Researcher: The target is a DUF1488 family protein from Burkholderiales: MSFDSCTDACERFELRFESLFVEGRALSFPCDAQGHVDLDALSERARCNYLYARAVVGREFRTPAVRHSELH

The starting design is an antibody Fv: VH: QVQLQQSGPRLVRPSQTLSLTCAISGDSITNIDVIWSWIRQSPSRGLEWLGRTYYRSKWRDDYAVSVKSRITVNPDTSRNQFTLQLNSVTPEDTALYYCARAHRDEDLPLPPFDYWGQGTLVTVSS VL: QSALTQPASVSGSPGQSITISCTGTSSVTDFFGLLSWYQQHPDKAPKVLLYEVSKRPSGVSSRFSGSKSGNTASLTISGLQAEDQADYHCSSPTDSLETVFGGGTKLTVL

Predicted structure:
Amino acid sequence: MSFDSCTDACERFELRFESLFVEGRALSFPCDAQGHVDLDALSERARCNYLYARAVVGREFRTPAVRHSELH
Amino acid sequence: QVQLQQSGPRLVRPSQTLSLTCAISGDSITNIDVIWSWIRQSPSRGLEWLGRTYYRSKWRDDYAVSVKSRITVNPDTSRNQFTLQLNSVTPEDTALYYCARAHRDEDLPLPPFDYWGQGTLVTVSS
Amino acid sequence: QSALTQPASVSGSPGQSITISCTGTSSVTDFFGLLSWYQQHPDKAPKVLLYEVSKRPSGVSSRFSGSKSGNTASLTISGLQAEDQADYHCSSPTDSLETVFGGGTKLTVL
């Protein structure tokens, strides 16, 4: 059962950091349509991964892109 | 099964260059999931991370601000080893030097040091 | 001094529990959830004891546990044994992605 109040107009997005070196390797984080990630909603490990990914854009990851989330 | 074997001189005179080698067995220096570091230990400063090198389509490095002007970490892929060069040493560089590996995976971007060399005590004195 | 502060020494008797603290400055706040603990016996290299504050690598006894509150991490050793006599170091990434270590804590088992 979902406790989410999301409707048909509520789109789910993720901010995706794709690896520069390993095809298919990426880190993804829930975000709004503008790519804003709510750090307080992330687990501690996810928060650390997000801050890390941001710090190494251009070194390990491509510039992140917002995409529609695939939950299954 | 991963082993890090250190070698290099144990006595260095002030103003000279300290050079140490770390030979790797059971892993590849170009393993994209690992980071190779140098760490030293002294009574006055404890454990001190000096720098790292790692392979991401080309060799990359990061150095501690405290030594950045004097340090180079060099990979040698043909021998599966990496070296520490620390220039213009003073007696304050006297320490037990370790090489270490950190294994990174998708879910642990800044991992701990899981394998360490045996340590090399380097004395800087005239 | 160091971005991570530990007590210089702690002691306990066999069978007791002891706790070693590690307090970080603001420079380690962002990555404090990645804090690790290392055990170092005399004349040996450090060995990772815990990572991500509380996770144990394979082969590390469940007598070792970790936690954090704010910018203070704690290593707890229960059922203290003579072999636990060693130096213990905490370590964390900084906001500039360097690695820093605490000054170390010498544990004496009486």
């Amino acid at each position: 059962m979902s406790f989410d109040s999301c409707t048909d107009a509520c789109e789910r997005f993720e901010l995706r950091f794709e690896s520069l070196f390993v095809e298919g390797r990426a880190l993804s984080f829930p975000c709004d349509a503008q790519g804003h990630v709510d750090l307080d909603a992330l687990s501690e490990r996810a928060r650390c991964n997000y801050l890390y990914a941001r710090a190494v854009v251009g070194r390990e990851f491509r510039t992140p892109a917002v995409r529609h989330s695939e939950l299954h | 099964q991963v082993q890090l074997q250190q070698s290099g001189p144990r006595l260095v005179r002030p103003s000279q260059t300290l050079s140490l080698t770390c030979a790797i067995s059971g892993d590849s220096i170009t393993n994209i999931d690992v980071i190779w570091s140098w760490i030293r230990q002294s009574p006055s400063r404890g454990l001190e991370w000096l720098g790292r090198t790692y392979y991401r389509s080309k060799w990359r490095d990061d150095y501690a601000v405290s030594v950045k002007s004097r340090i180079t970490v060099n990979p040698d892929t043909s021998r599966n080893q990496f070296t520490l060069q620390l220039n213009s040493v003073t007696p304050e560089d006297t320490a037990l030097y370790y090489c270490a590996r950190a294994h990174r995976d998708e879910d642990l971007p800044l991992p701990p040091f899981d394998y360490w060399g045996q340590g090399t005590l380097v004395t800087v004195s005239s | 001094q160091s971005a991570l502060t530990q007590p210089a020494s702690v002691s306990g008797s066999p069978g007791q529990s002891i706790t070693i603290s590690c307090t970080g400055t603001s420079s380690v706040t962002d990555f404090f959830g990645l804090l690790s603990w290392y055990q170092q016996h005399p004349d040996k290299a450090p060995k990772v004891l815990l990572y991500e504050v509380s996770k144990r690598p394979s082969g590390v006894s469940s007598r070792f546990s970790g936690s954090k509150s704010g910018n203070t991490a704690s290593l707890t050793i229960s059922g203290l044994q003579a072999e636990d006599q060693a130096d213990y170091h905490c370590s964390s990434p900084t906001d500039s992605l360097e690695t820093v270590f605490g000054g170390g804590t010498k544990l004496t088992v009486l």

How does it sit?

Modeller: All the structures and binding outcomes here are computed, and none is measured. H: and L: mark the heavy and light chains, each numbered sequentially; target residues have no prefix.

CDR-H3 and the light chain cover a helical face, surrounding C48, L51, Y52 and A55 with hydrophobic side chains. Nearby, L:E52 pairs with R45 and L:K68 with E44. The heavy chain also reaches the target's loops, touching F21 and V22 and forming salt bridges from H:D33 to R25, H:D62 to R59 and H:R104 to E60.

Researcher: L:D30 has a salt bridge and a backbone hydrogen bond to R47, and rests against L51. What does L:D30G do?

Modeller: The calculation has no real preference, so the parent sequence stays. Glycine only grazes C48 and L51, suggesting that the R47 contacts are dispensable.

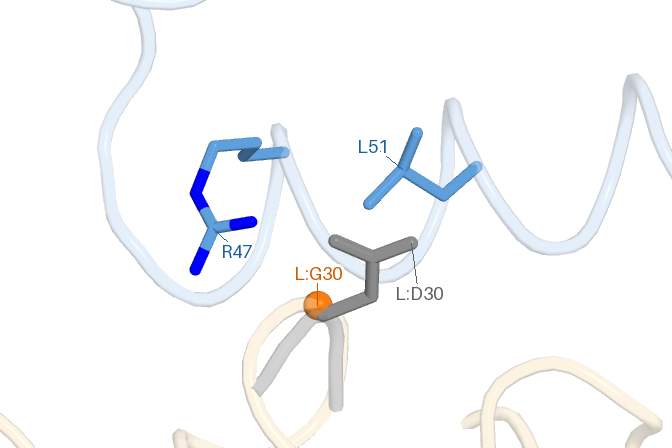
L:D30G beside R47 and L51, with the old side chain gray, the new one orange and target residues blue. Here and below, any dashes link polar atoms that lie close in one sampled model; only those that persist from model to model count as bonds in the text.

Researcher: H:S57, in CDR-H2, lies against F21. What about H:S57G?

Modeller: It is favored by the calculation and joins the parent sequence. Glycine merely brushes F21 and V22, but neighboring H:K58 now meets F21. A more flexible backbone may let the lysine settle against the ring.

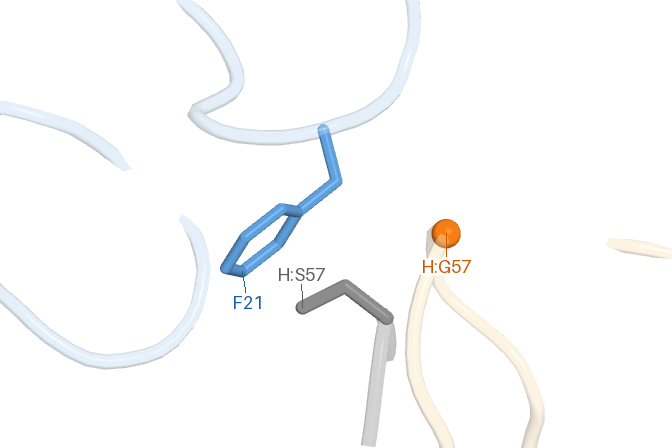
H:S57G beside F21.

Researcher: In this parent, H:D105 of CDR-H3 forms a salt bridge with R45. And H:D105Q?

Modeller: The design comes out level and is not kept. Glutamine hardly reaches R45, while H:Y54 gains a hydrogen bond to E60, possibly compensating.

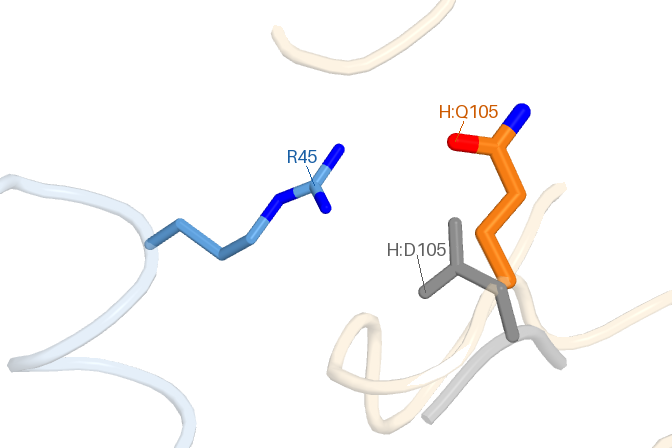
H:D105Q beside R45.

Researcher: H:I32, in CDR-H1, now leans on R25. How does H:I32L fare?

Modeller: About the same, so isoleucine stays. Leucine contacts V22 instead, apparently an even trade.

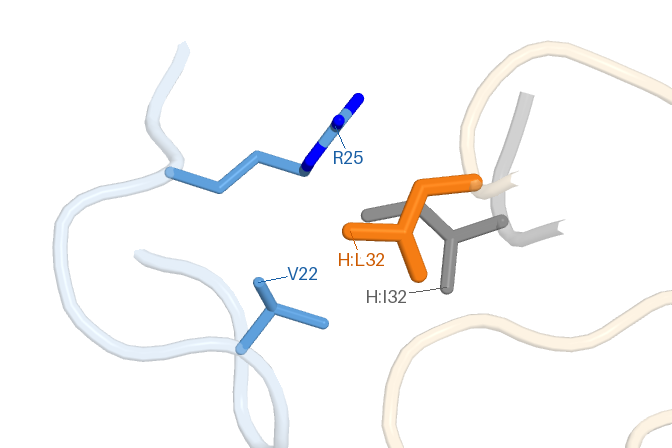
H:I32L with V22 and R25.

Researcher: H:G57 brushes F21 and V22, and L:L97 in CDR-L3 sits against Y52 and A55. What if H:G57K and L:L97Y come together?

Modeller: The calculation strongly disfavors the pair, and it is dropped. No reliable binding geometry is predicted, so contacts cannot explain it. Losing glycine's flexibility or crowding the helix could each be responsible.

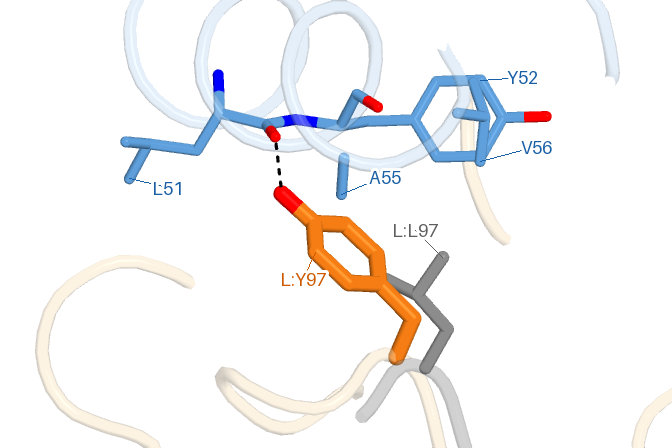
L:L97Y with L51, Y52, A55 and V56.

Researcher: H:R60, in CDR-H2, touches F21 and hydrogen-bonds to the backbone of R59. What happens with H:R60L?

Modeller: This design is favored and becomes the parent sequence. Leucine makes only glancing contact with R59 and E60, which does not explain the gain. Removing a positive charge near R59 may help.

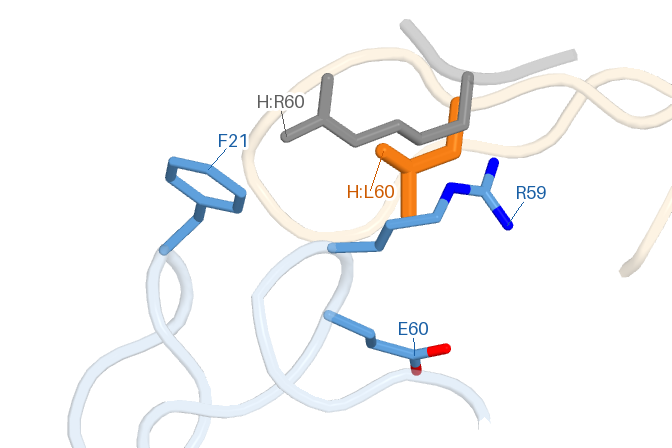
H:R60L with F21, R59 and E60.

Researcher: H:P109 in CDR-H3 contacts C48, N49 and Y52, while L:G33 in CDR-L1 skims E44. What of H:P109L with L:G33A?

Modeller: The calculation favors them, and both carry forward. Leucine reaches L27 as well as N49 and Y52, and its backbone hydrogen-bonds to N49, plausibly using the amide hydrogen that proline lacks. Alanine rests against E44, while H:R56 loses contact with E60. Neither change can be credited alone.

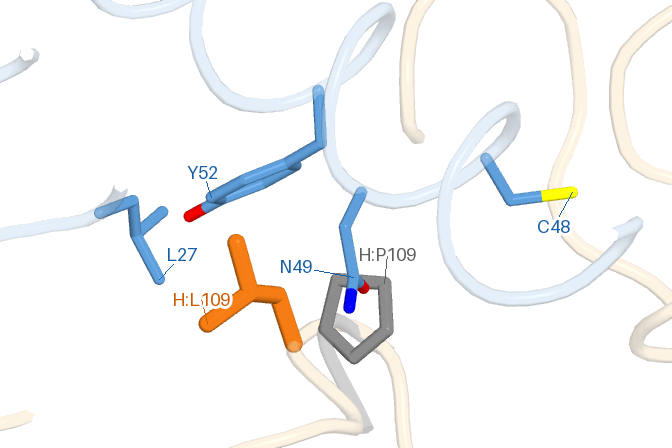
H:P109L with L27, C48, N49 and Y52.

Researcher: H:K58 lies along F21. Does H:K58R matter?

Modeller: Not appreciably in the calculation, and lysine stays. Arginine also meets F21, so either long side chain seems able to cover the ring.

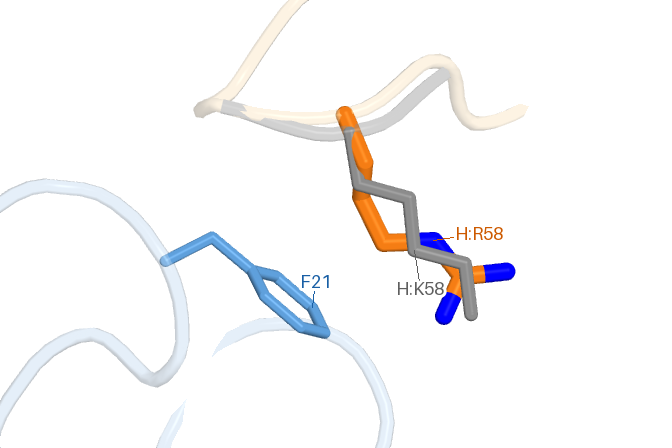
H:K58R beside F21.

Researcher: H:L109 touches L27, N49 and Y52, with that backbone bond. What about H:L109N?

Modeller: It ties with the parent sequence, which keeps leucine. Asparagine loses L27 but retains Y52 and the backbone bond, and adds a hydrogen bond to N49. Elsewhere, backbone bonds form from H:I32 to R25 and H:D105 to R45, while H:R56 approaches the like-charged R25. The shared backbone bond may matter more than hydrophobicity here.

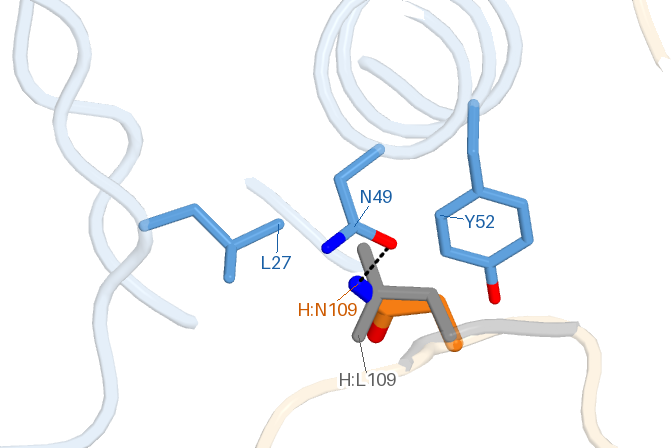
H:L109N with L27, N49 and Y52.

Researcher: L:A33 rests against E44. How does L:A33H compare?

Modeller: It is neither favored nor disfavored, so alanine remains. Histidine also contacts E44, suggesting there is room for a ring but little reward.

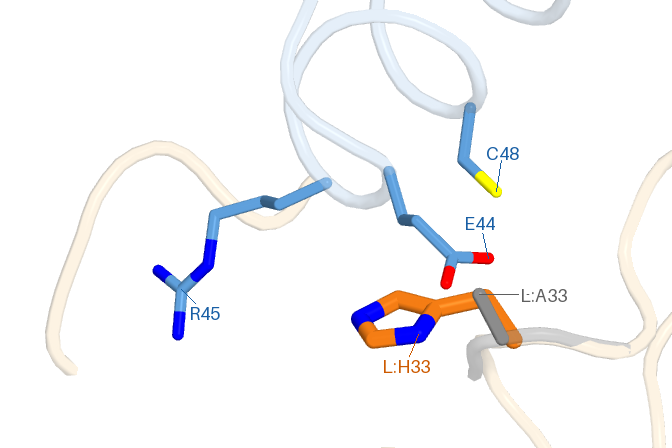
L:A33H with E44, R45 and C48.

Researcher: H:K58 meets F21, and H:L60 now sits against E60. What do H:K58R and H:L60R do together?

Modeller: They are disfavored by the calculation and discarded. H:R58 holds on to F21, while H:R60 only grazes F21 and R59. Since H:K58R alone is neutral, the restored H:R60 is the likely cause, consistent with the earlier preference for leucine.

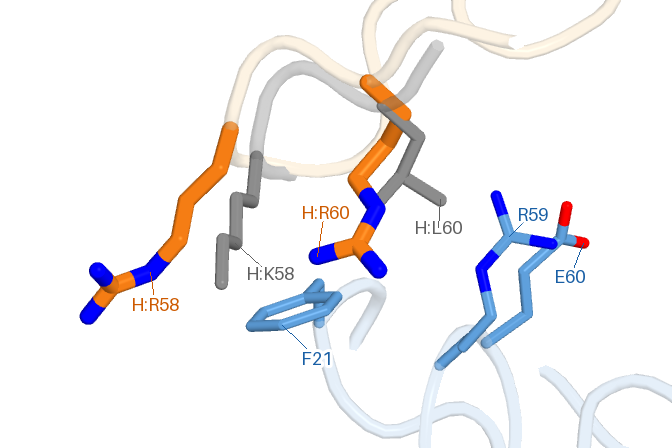
H:K58R and H:L60R with F21, R59 and E60.

Researcher: H:D61, in CDR-H2, makes a backbone hydrogen bond to R59. And H:D61W?

Modeller: The prediction hardly moves, and aspartate stays. Tryptophan keeps the bond, presumably because a main-chain contact asks little of the side chain.

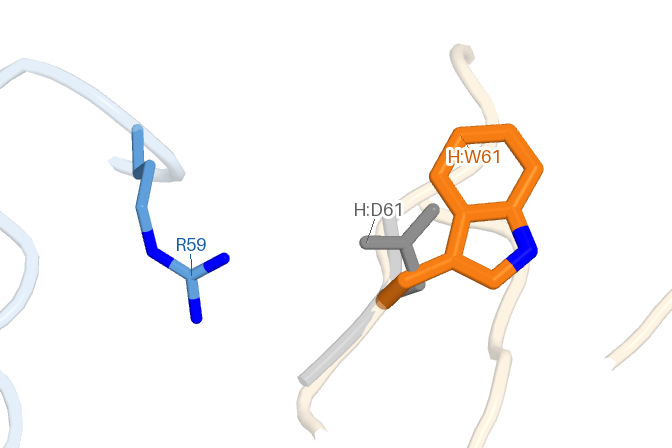
H:D61W beside R59.

Researcher: H:D33, in CDR-H1, has the salt bridge to R25. What does H:D33N give?

Modeller: An even result, leaving the parent sequence alone. Asparagine hydrogen-bonds to R25, so a neutral polar partner appears sufficient.

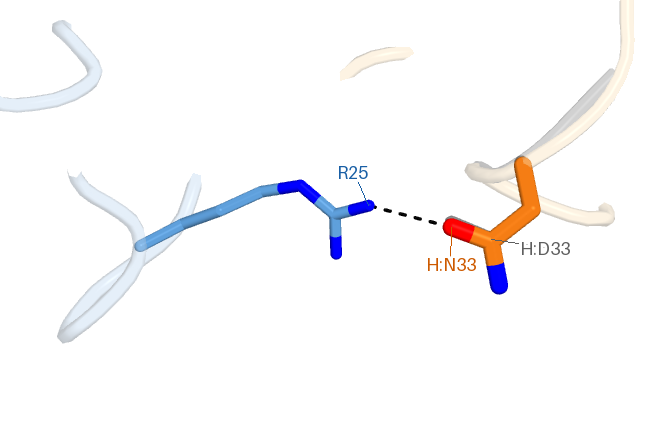
H:D33N beside R25.

Researcher: H:L110, in CDR-H3, presses against Y52. How about H:L110M?

Modeller: The calculation rates them alike, and leucine is retained. Methionine, similarly sized and hydrophobic, also covers Y52 and probably does the same job.

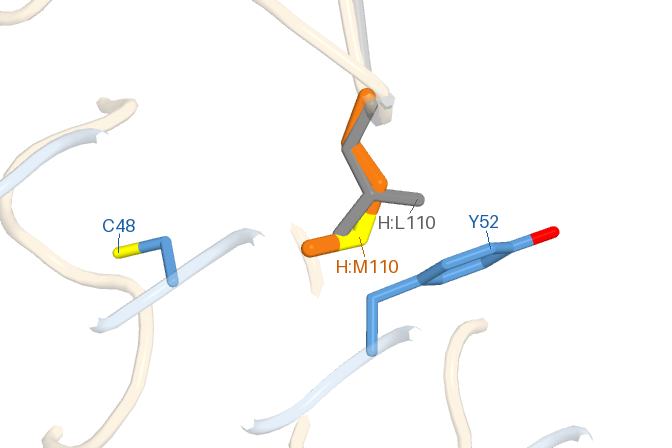
H:L110M with C48 and Y52.

Researcher: H:V34, in CDR-H1, has no lasting contact with the target. What comes of H:V34A?

Modeller: There is no clear difference, so valine stays. Alanine also makes no consistent contact, which likely explains the indifference.

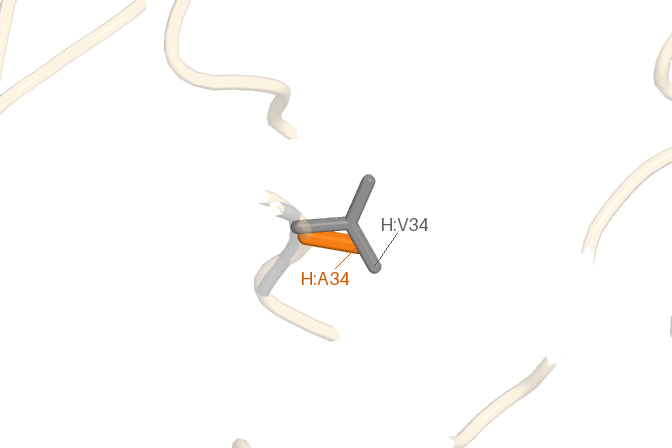
H:V34A, with no target residue near enough to draw.

Researcher: Returning to H:L110 and its contact with Y52, what about H:L110G?

Modeller: The calculation disfavors it, and it is not adopted. Glycine no longer holds the target, and neighboring H:L109 loses L27 and N49, including the backbone bond. H:R56 also moves near R25. A side chain on Y52 seems to brace this stretch of the loop.

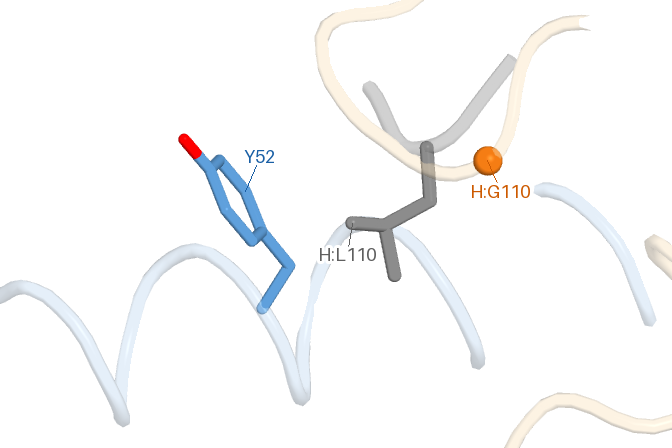
H:L110G beside Y52.

Researcher: H:D61 bonds to R59 through its backbone, and L:L97 touches Y52 and A55. How do H:D61A and L:L97W fare together?

Modeller: They are strongly disfavored, so the parent sequence stands. Alanine keeps the backbone bond, tryptophan contacts L51, Y52 and A55, and H:Y54 gains a hydrogen bond to R59, none of which explains the drop. Because H:D61 tolerates tryptophan, and both designs with an aromatic replacing L:L97 fare badly, a poor fit of the ring is plausible, though no design isolates it.

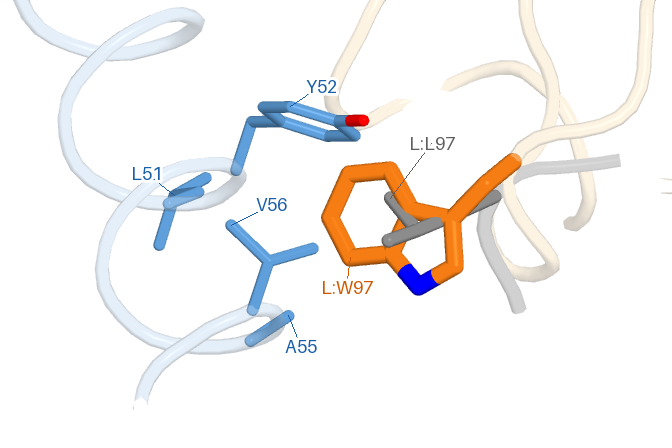
L:L97W with L51, Y52, A55 and V56.

Researcher: Which design is best overall?

Modeller: The one carrying H:S57G, H:R60L, H:P109L and L:G33A. It is strongly favored over the start by the calculation, and its interface is confidently predicted.

Its sequence is: VH: QVQLQQSGPRLVRPSQTLSLTCAISGDSITNIDVIWSWIRQSPSRGLEWLGRTYYRGKWLDDYAVSVKSRITVNPDTSRNQFTLQLNSVTPEDTALYYCARAHRDEDLLLPPFDYWGQGTLVTVSS VL: QSALTQPASVSGSPGQSITISCTGTSSVTDFFALLSWYQQHPDKAPKVLLYEVSKRPSGVSSRFSGSKSGNTASLTISGLQAEDQADYHCSSPTDSLETVFGGGTKLTVL

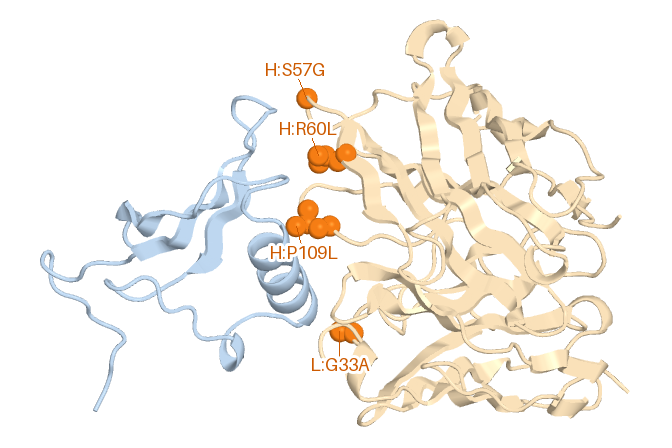
The final complex, with the target pale blue, the binder pale orange and side chains that differ from the start as orange spheres.

Researcher: What does this target want from a binder?

Modeller: The predictions favor hydrophobic cover over C48, L51, Y52 and A55, supplied by L:F31, L:L34, L:L97 and leucine or methionine at H:110. At H:109, leucine and asparagine serve equally, both bonding to N49 through the backbone. Beside the target's loops, the preference is for glycine at H:57, lysine or arginine at H:58 against F21, and leucine at H:60.

Salt bridges to E44, R45, R59 and E60 persist from L:K68, L:E52, H:D62 and H:R104, although their importance is untested, while R25 accepts aspartate or asparagine at H:33. The predictions argue against stripping the side chain from H:110, returning arginine to H:60 and, less certainly, placing a bulky aromatic at L:97.